Designing a minibinder against a COQ10 START domain protein

The target is the Coenzyme Q-binding protein COQ10 START domain-containing protein from unclassified Gammaproteobacteria.

Target sequence: MKRNFSIQRFITRRRDVIYSKIANFENYVNFVPGCSSAQLIEKNDDFEIGKLEFNFLIRNYSIKSKNVLSENSIEILQIEGPFDHFEGEWTIKKFGSESSEVNFHAEFELPFLLDNLLPDKAIETFFDKAIKGFIDELVNKKED

Starting binder sequence: MITFILRVKDENGKLLKEITIEAEDLIESLADLYNEYKDKKITLTIEGFGKMNDEQFEELWEFVVDASQSITKSSGREIDEEDIKLVYYNN

Predicted structure:
Amino acid sequence: MKRNFSIQRFITRRRDVIYSKIANFENYVNFVPGCSSAQLIEKNDDFEIGKLEFNFLIRNYSIKSKNVLSENSIEILQIEGPFDHFEGEWTIKKFGSESSEVNFHAEFELPFLLDNLLPDKAIETFFDKAIKGFIDELVNKKED
Amino acid sequence: MITFILRVKDENGKLLKEITIEAEDLIESLADLYNEYKDKKITLTIEGFGKMNDEQFEELWEFVVDASQSITKSSGREIDEEDIKLVYYNN
């Protein structure tokens, strides 16, 4: 079954700051729920390839993605992982001199087991927690 | 639609509880049952009903074992595959 998720936030941070945080693949260990590892495999001006390891609903998963880097967006494509299909996209637009509009949208298909054993709300909660964790990191003006 | 009947038996084979659930409730139901009977050695029997091929059934079996072991390990117990039974009726 094809599923989707969308979320929008207005953040009092410059676009370039937000973009650099999202484009920093190793940073995902700080906000993806249950994530134990975020490893950058390859990066150039056009894309990055990385691997996440995380625990979700009592199981460990590994996902390898290609993140296509554009001026206002970062497209996330699963190369290897638990989804039958996954395409995600961050869109980061300037909203004011010190504020931005941040959108995330994903379209995906779960394998048989996850598609039948997961409540729809569990999937929404996972993405909500990941985005909330990211926003908390941005608002926290720590140097680390 | 896939449904399950979960049965908890004690070490003597006495039925302690039986519940019928839809598949999306399986993970929460496993956690609840293992927590309710955390002080007893139990056997969990699961009957499944719905459409599933052999590969999907194997995947479900592995999931149920992994989930049961993960849930019980966090509470300081060990559970073996011998303590879990899964039967599936493809209809």

All structures and binding changes here are computed predictions, not measurements.

How do binder mutations Glu24→Ser and Phe63→Glu affect complex formation? It is predicted to be disfavoured, so the starting design remains the incumbent, the best so far. Binder Glu24 touches target Asn116 and Pro119, while Phe63 rests against target Arg59, Leu113 and Leu117. The mutant cannot be placed reliably; a carboxylate probably suits those leucines poorly.

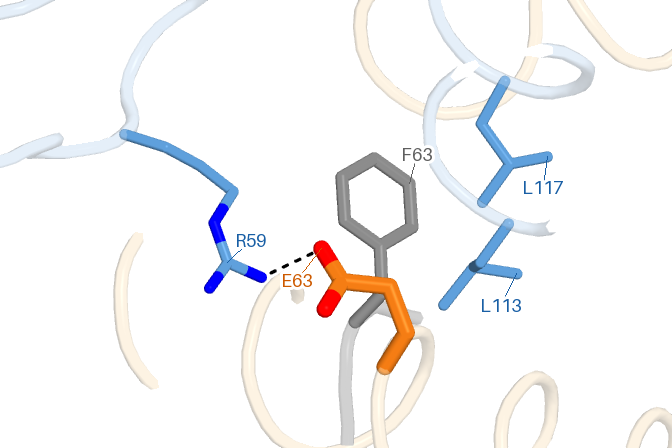
Phe63→Glu near target Arg59, Leu113 and Leu117, with the old side chain gray, the new one orange and target residues blue. These views use one predicted model apiece and draw its polar contacts as dashes; the description keeps to bonds found in a majority of the models.

Should Ile2→Lys with Gln56→Phe be kept or cut? Cut; predicted binding worsens. Both original residues lie against target Phe112, and the mutant has no dependable docking position. Putting a charge beside that ring may be part of the cost.

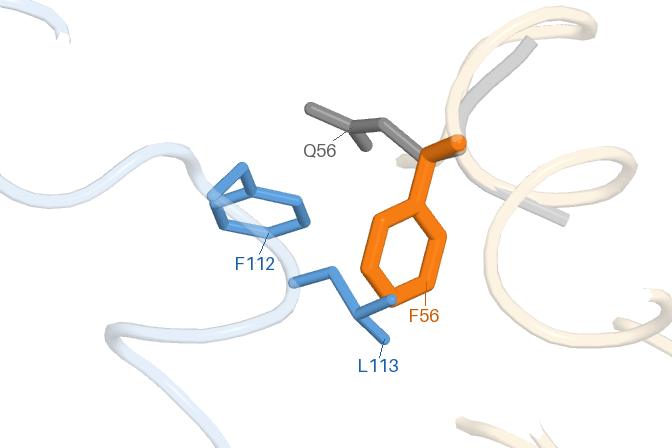
Gln56→Phe beside target Phe112 and Leu113.

Are Ile2→Phe, Leu26→His and Leu60→Val together positive, negative or null for affinity? Negative, by prediction. The original residues touch target Phe112, Leu117 and Leu113, respectively. The mutant's placement is uncertain, perhaps because three hydrophobic contacts change shape or polarity at once.

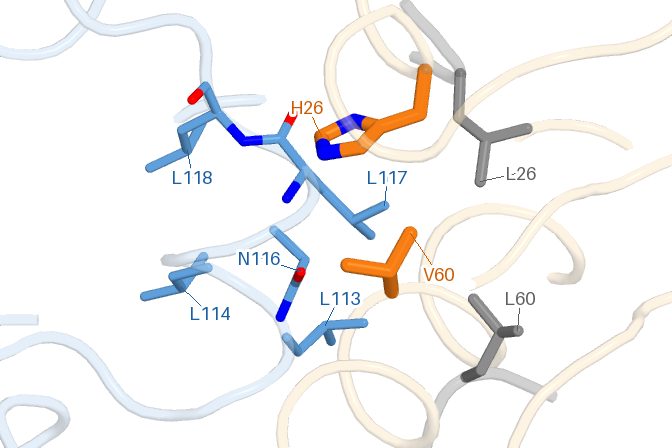
Leu26→His and Leu60→Val overlaid on the incumbent's pose, near target Leu113 and Leu117.

Is the mutant with Ala23→His, Asp66→Trp and Ser70→Tyr an upgrade or a downgrade? A predicted downgrade. It removes the charge that lets binder Asp66 form a salt bridge with target Arg59, and adds bulk where Ala23 and Ser70 only graze the target. No reliable pose emerges to show which matters.

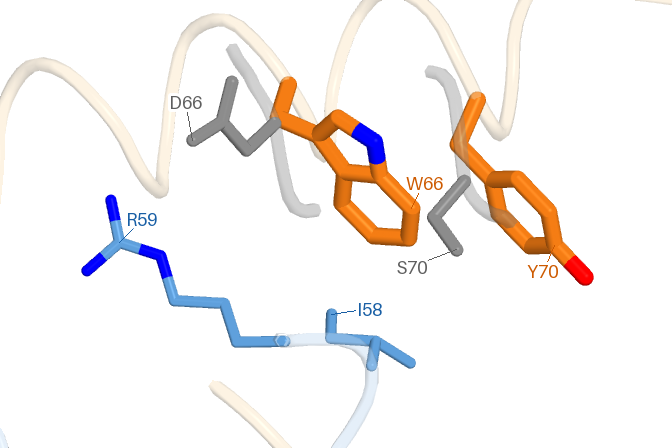
Asp66→Trp and Ser70→Tyr overlaid on the incumbent's pose, near target Ile58 and Arg59.

Do Ala23→Ser and Leu60→Met make the binder more or less effective? More effective, as modelled, and both carry forward. In the binder's first helix, Ser23 turns a glancing contact into packing and a hydrogen bond with the backbone of target Asn116. In its second, Met60 reaches target Phe112, Leu113 and Leu117, where leucine meets only Leu113. The longer, flexible chain plausibly fits this hydrophobic patch better.

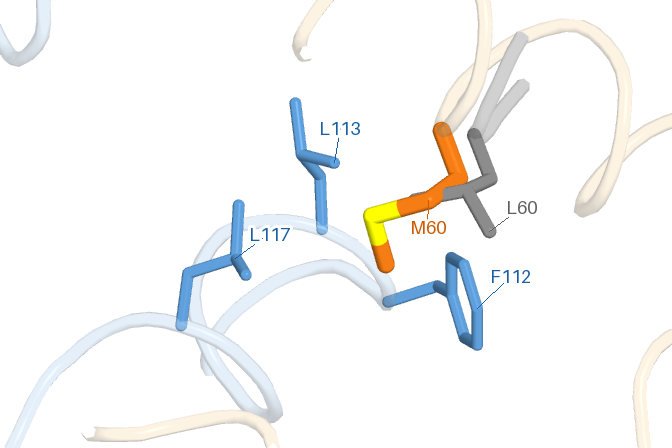
Leu60→Met with target Phe112, Leu113 and Leu117.

If Glu24→Lys and Ala67→Leu go in, is the complex more or less stable? More stable, by prediction, making this the incumbent. Binder position 24 loses its contact with target Pro119 but keeps its backbone hydrogen bond to target Asn116. Binder Leu67 settles against target Ile58, which alanine scarcely reaches, and binder Asp66 adds packing against target Arg59. Burying more hydrophobic surface may contribute.

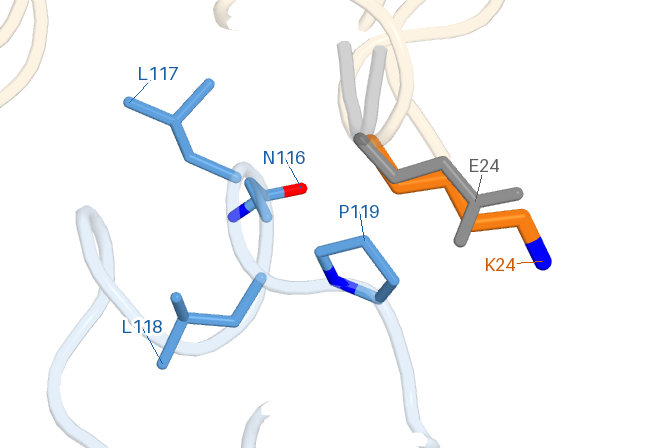
Glu24→Lys near target Asn116 and Pro119.

What do Met52→Gln and Glu59→Arg do to complex formation? It is predicted to be strongly disfavoured. Binder loop position 52 lets go of target Phe112, and the new arginine only brushes target Leu113. Binder Ser23, Leu26 and Ile27 also lose packing. A more polar loop and a positive charge near the target's own Arg59 are both plausible liabilities.

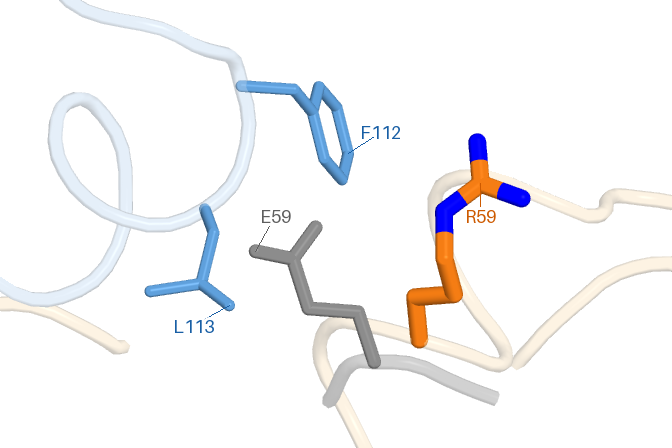
Binder Glu59→Arg near target Phe112 and Leu113.

What is the call on Ile27→Leu, Gln56→Glu and Asp66→Ser: keep or cut? Cut; modelled binding worsens. Binder positions 27 and 56 still touch target Leu57 and Phe112, respectively. Binder Ser66 gives up the salt bridge to target Arg59, but binder Glu59 gains one, so the contacts offer no clear explanation.

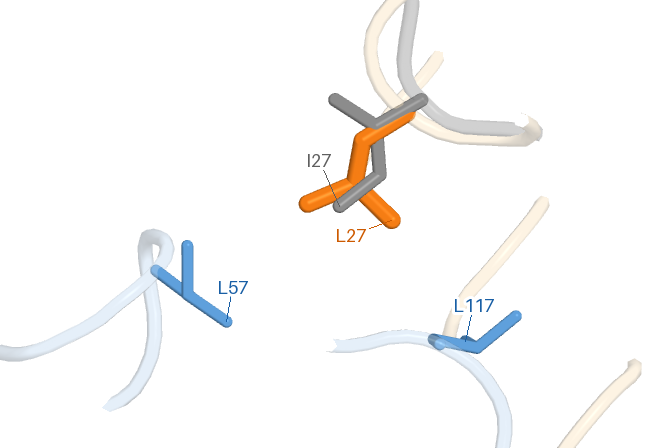
Ile27→Leu beside target Leu57 and Leu117.

How do Ser23→Asp, Met52→Asp and Met60→Leu rate for affinity? Strongly negative, by prediction, with no trustworthy pose. Both methionines that cover target Phe112 are gone. Aspartate seems a poor partner for that ring, and at binder position 23 its side chain cannot donate a hydrogen bond as serine's can.

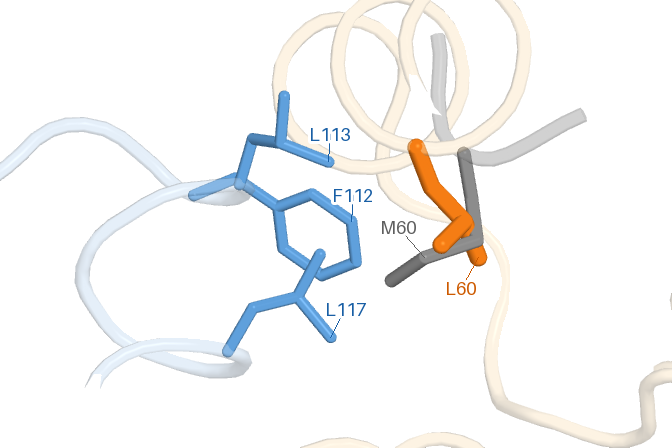
Met60→Leu overlaid on the incumbent's pose, near target Phe112, Leu113 and Leu117.

Is the mutant with Glu59→Asp, Phe63→Tyr and Val87→Ile a step up or down? A predicted step up, and it becomes the incumbent. Binder Asp59 trades packing against target Leu113 for a salt bridge with target Arg59. Binder Tyr63 keeps its ring against the hydrophobic patch and hydrogen-bonds to the backbone of target Leu57. Binder Lys24 now meets target Asp120, while Met60 leaves target Phe112. The new polar contacts are the likeliest benefit, since binder position 87 makes no lasting contact.

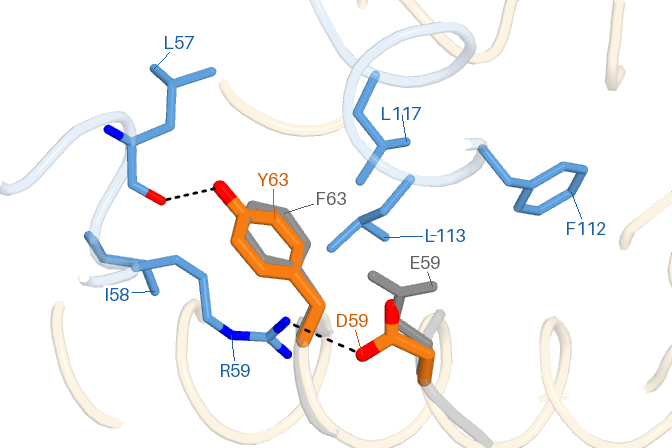
Phe63→Tyr and Glu59→Asp with target Leu57, Ile58, Arg59, Leu113 and Leu117.

Do Lys51→Arg, Glu62→Asp and Leu67→Phe render the binder more or less effective? Less effective, as computed. Binder positions 51 and 62 still only skim target Phe112 and Arg59, respectively, and Phe67 meets target Ile58 as leucine does. Contacts are even gained elsewhere, leaving the decline unexplained.

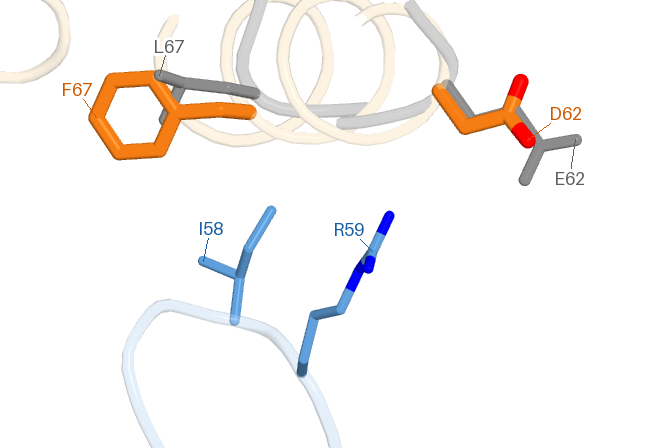
Leu67→Phe and Glu62→Asp near target Ile58 and Arg59.

With Met52→Val and Asp66→Ala, does the complex gain or lose stability? It is expected to lose stability. Binder Val52 still touches target Phe112, and Ala66 gives up what is by now a faint contact with target Arg59. Shorter reach or less negative charge near that arginine might matter, but the contacts show little loss.

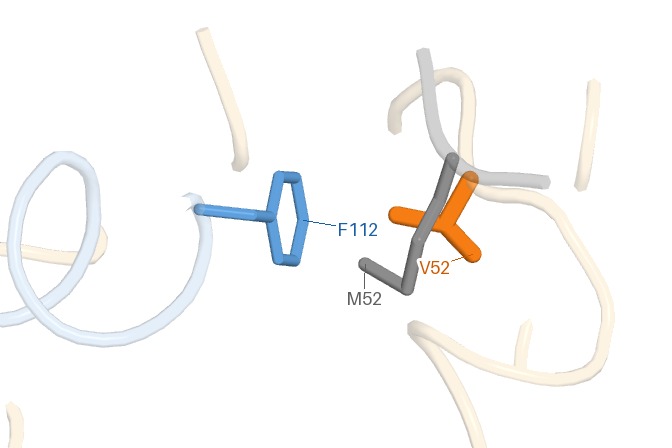
Met52→Val beside target Phe112.

How does complex formation respond to Ile2→Leu, Phe4→Tyr and Asp59→Ser? It is predicted to be much less favourable. Binder Leu2 preserves the contacts with target Phe112 and Asn116, and position 4 loses only a light touch on target Leu117. The clearest loss is the salt bridge to target Arg59, which neutral serine cannot make, so that is the leading suspect.

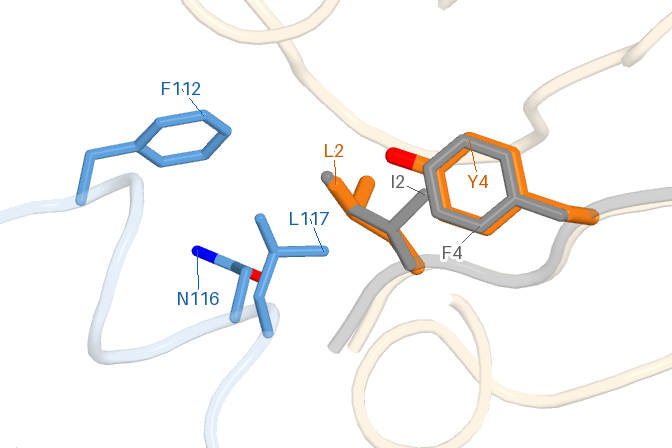
Ile2→Leu and Phe4→Tyr near target Phe112, Asn116 and Leu117.

Keep or cut Lys24→Glu, Asp59→Glu and Tyr63→Phe? Cut; computed binding worsens. These returns to the starting residues retain plenty of packing but remove the salt bridges to target Asp120 and Arg59 and the hydrogen bond to target Leu57. This suggests that the polar contacts are useful as a group.

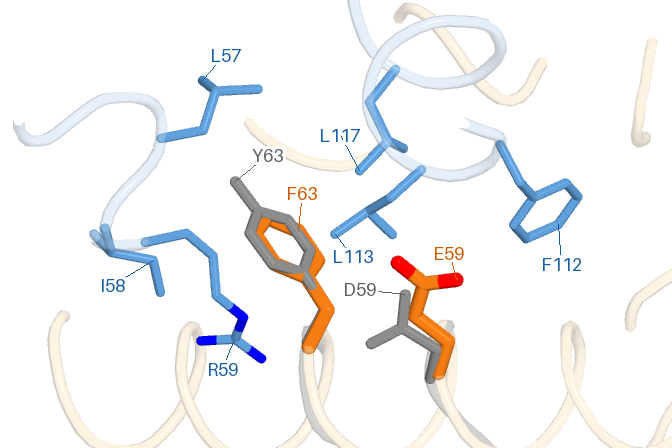
Tyr63→Phe and Asp59→Glu with target Leu57, Arg59 and Leu113.

Are Gln56→Tyr and Tyr63→Phe positive, negative or null for affinity? Strongly negative, as modelled. Binder Tyr56 still touches target Phe112, but Phe63 lacks the hydroxyl to bond with target Leu57. Binder Ser23 and Lys24 lose packing, and the lysine lies near the like charge of target Arg3. A wider shift at the interface may explain the size of the drop.

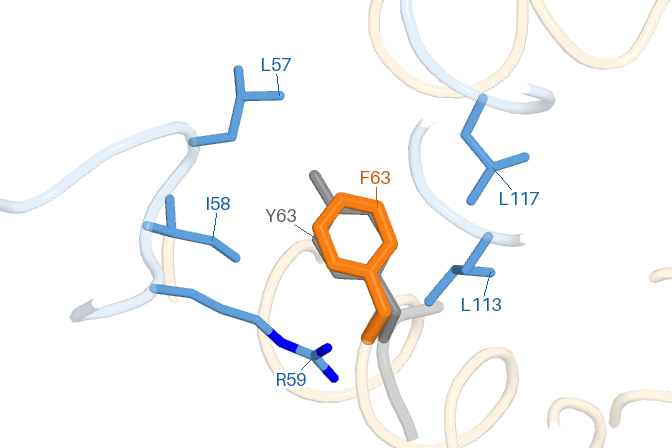
Tyr63→Phe among target Leu57, Ile58, Arg59, Leu113 and Leu117.

Does Phe4→Met with Glu62→Lys count as a downgrade or an upgrade? A predicted downgrade. Binder position 4 loses its slight contact with target Leu117, and Lys62 brings a positive charge to the edge of target Arg59. Repulsion is possible, though such marginal contacts settle little.

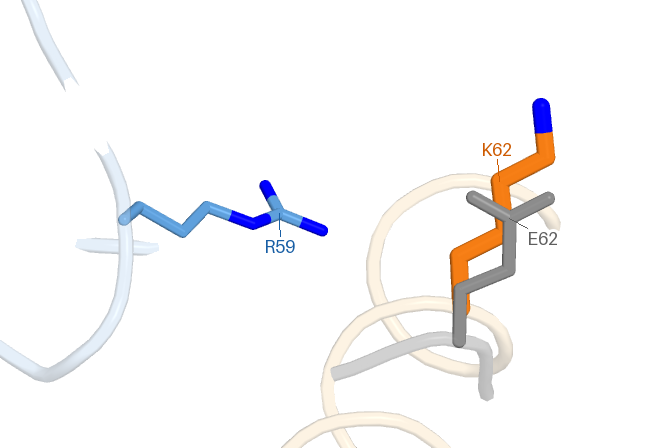
Glu62→Lys near target Arg59.

Is the binder more or less effective with Ser23→Ala and Lys24→Glu? Less effective, by prediction. Binder Ala23 stays against target Asn116 without serine's hydrogen bond. Binder Glu24 keeps its backbone bond and touches target Pro119, but loses the salt bridge to target Asp120. Reversing the charge near that aspartate probably hurts.

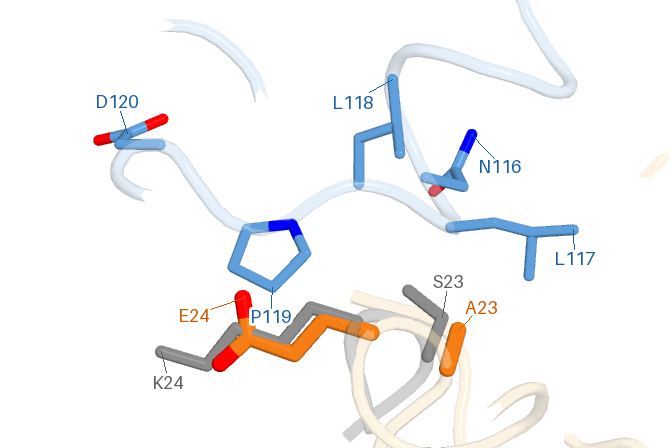
Lys24→Glu and Ser23→Ala near target Asn116, Pro119 and Asp120.

If Ser23→Ala, Thr45→Ile and Tyr88→Phe go in, is the complex more or less stable? More stable, as computed, and all three carry forward. Binder Ala23 again lacks the hydrogen bond to target Asn116, so that bond appears dispensable, pointing to Lys24→Glu as the previous mutant's problem. Binder strand positions 45 and 88 make no lasting target contact. Binder Asp59 gains a backbone hydrogen bond with target Arg59, but so it does in several losing mutants; the contacts do not explain this gain.

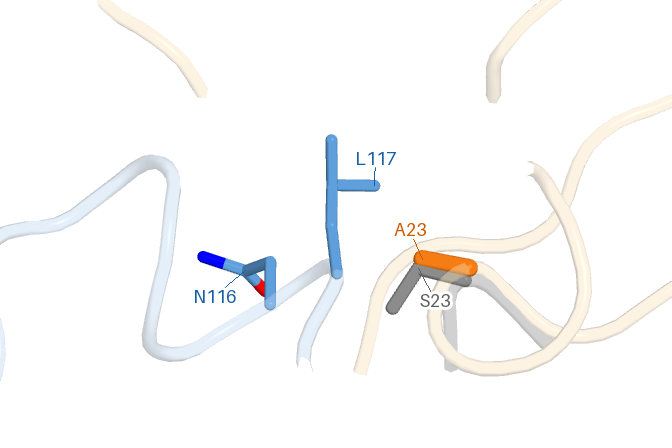
Ser23→Ala beside target Asn116 and Leu117.

What effect do Ile2→Ser, Lys51→Phe and Asp59→Ser have on complex formation? It is predicted to be strongly disfavoured, and no dependable pose emerges. Small serines replace both the isoleucine against target Phe112 and Asn116 and the aspartate paired with target Arg59, plausibly loosening two anchors together. Binder Lys51 has only a glancing contact to lose.

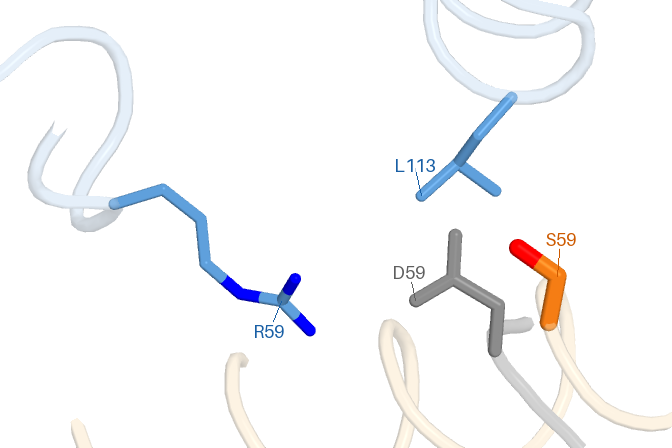
Binder Asp59→Ser near target Arg59 and Leu113.

The best design overall is the mutant that adds Ser23→Ala, Thr45→Ile and Tyr88→Phe, and its predicted binding is far better than the starting design's. With position 23 back to alanine, its net mutations are Glu24→Lys, Thr45→Ile, Glu59→Asp, Leu60→Met, Phe63→Tyr, Ala67→Leu, Val87→Ile and Tyr88→Phe.

Final binder sequence: MITFILRVKDENGKLLKEITIEAKDLIESLADLYNEYKDKKITLIIEGFGKMNDEQFEDMWEYVVDLSQSITKSSGREIDEEDIKLIFYNN

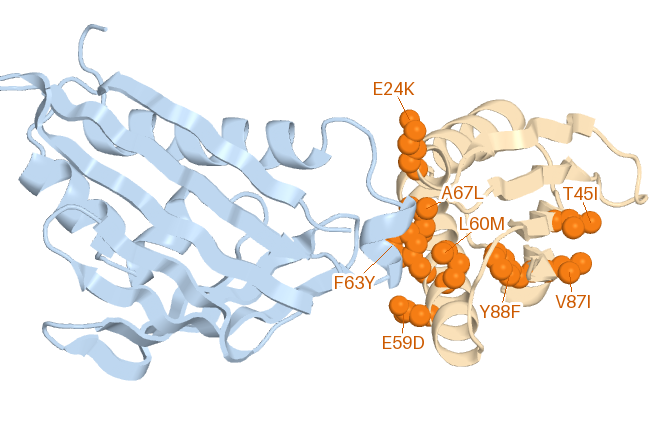
The final complex, with the target pale blue, the binder pale orange and side chains that differ from the start as orange spheres.

The predictions favour a binder that covers the hydrophobic surface formed by target helical residues Phe112, Leu113 and Leu117 and loop residues Leu57 and Ile58. Binder Ile2, Met52 and Gln56 surround target Phe112, while flexible Met60 and aliphatic Leu26, Ile27 and Leu67 on the binder cover the rest. They also favour matched polar partners: binder Tyr63, whose ring packs while its hydroxyl reaches the backbone of target Leu57; a short acid at binder position 59 for target Arg59; and lysine at position 24 for target Asp120, its backbone bonded to target Asn116. A small residue suits binder position 23.

Because every mutant combines mutations, these individual preferences are inferences. On that basis, the predictions argue against adding charge to the hydrophobic patch, putting polar residues at binder positions 2, 26 or 52, placing aromatic rings at 56, stripping acids from around target Arg59, and facing target Asp120 with another acid.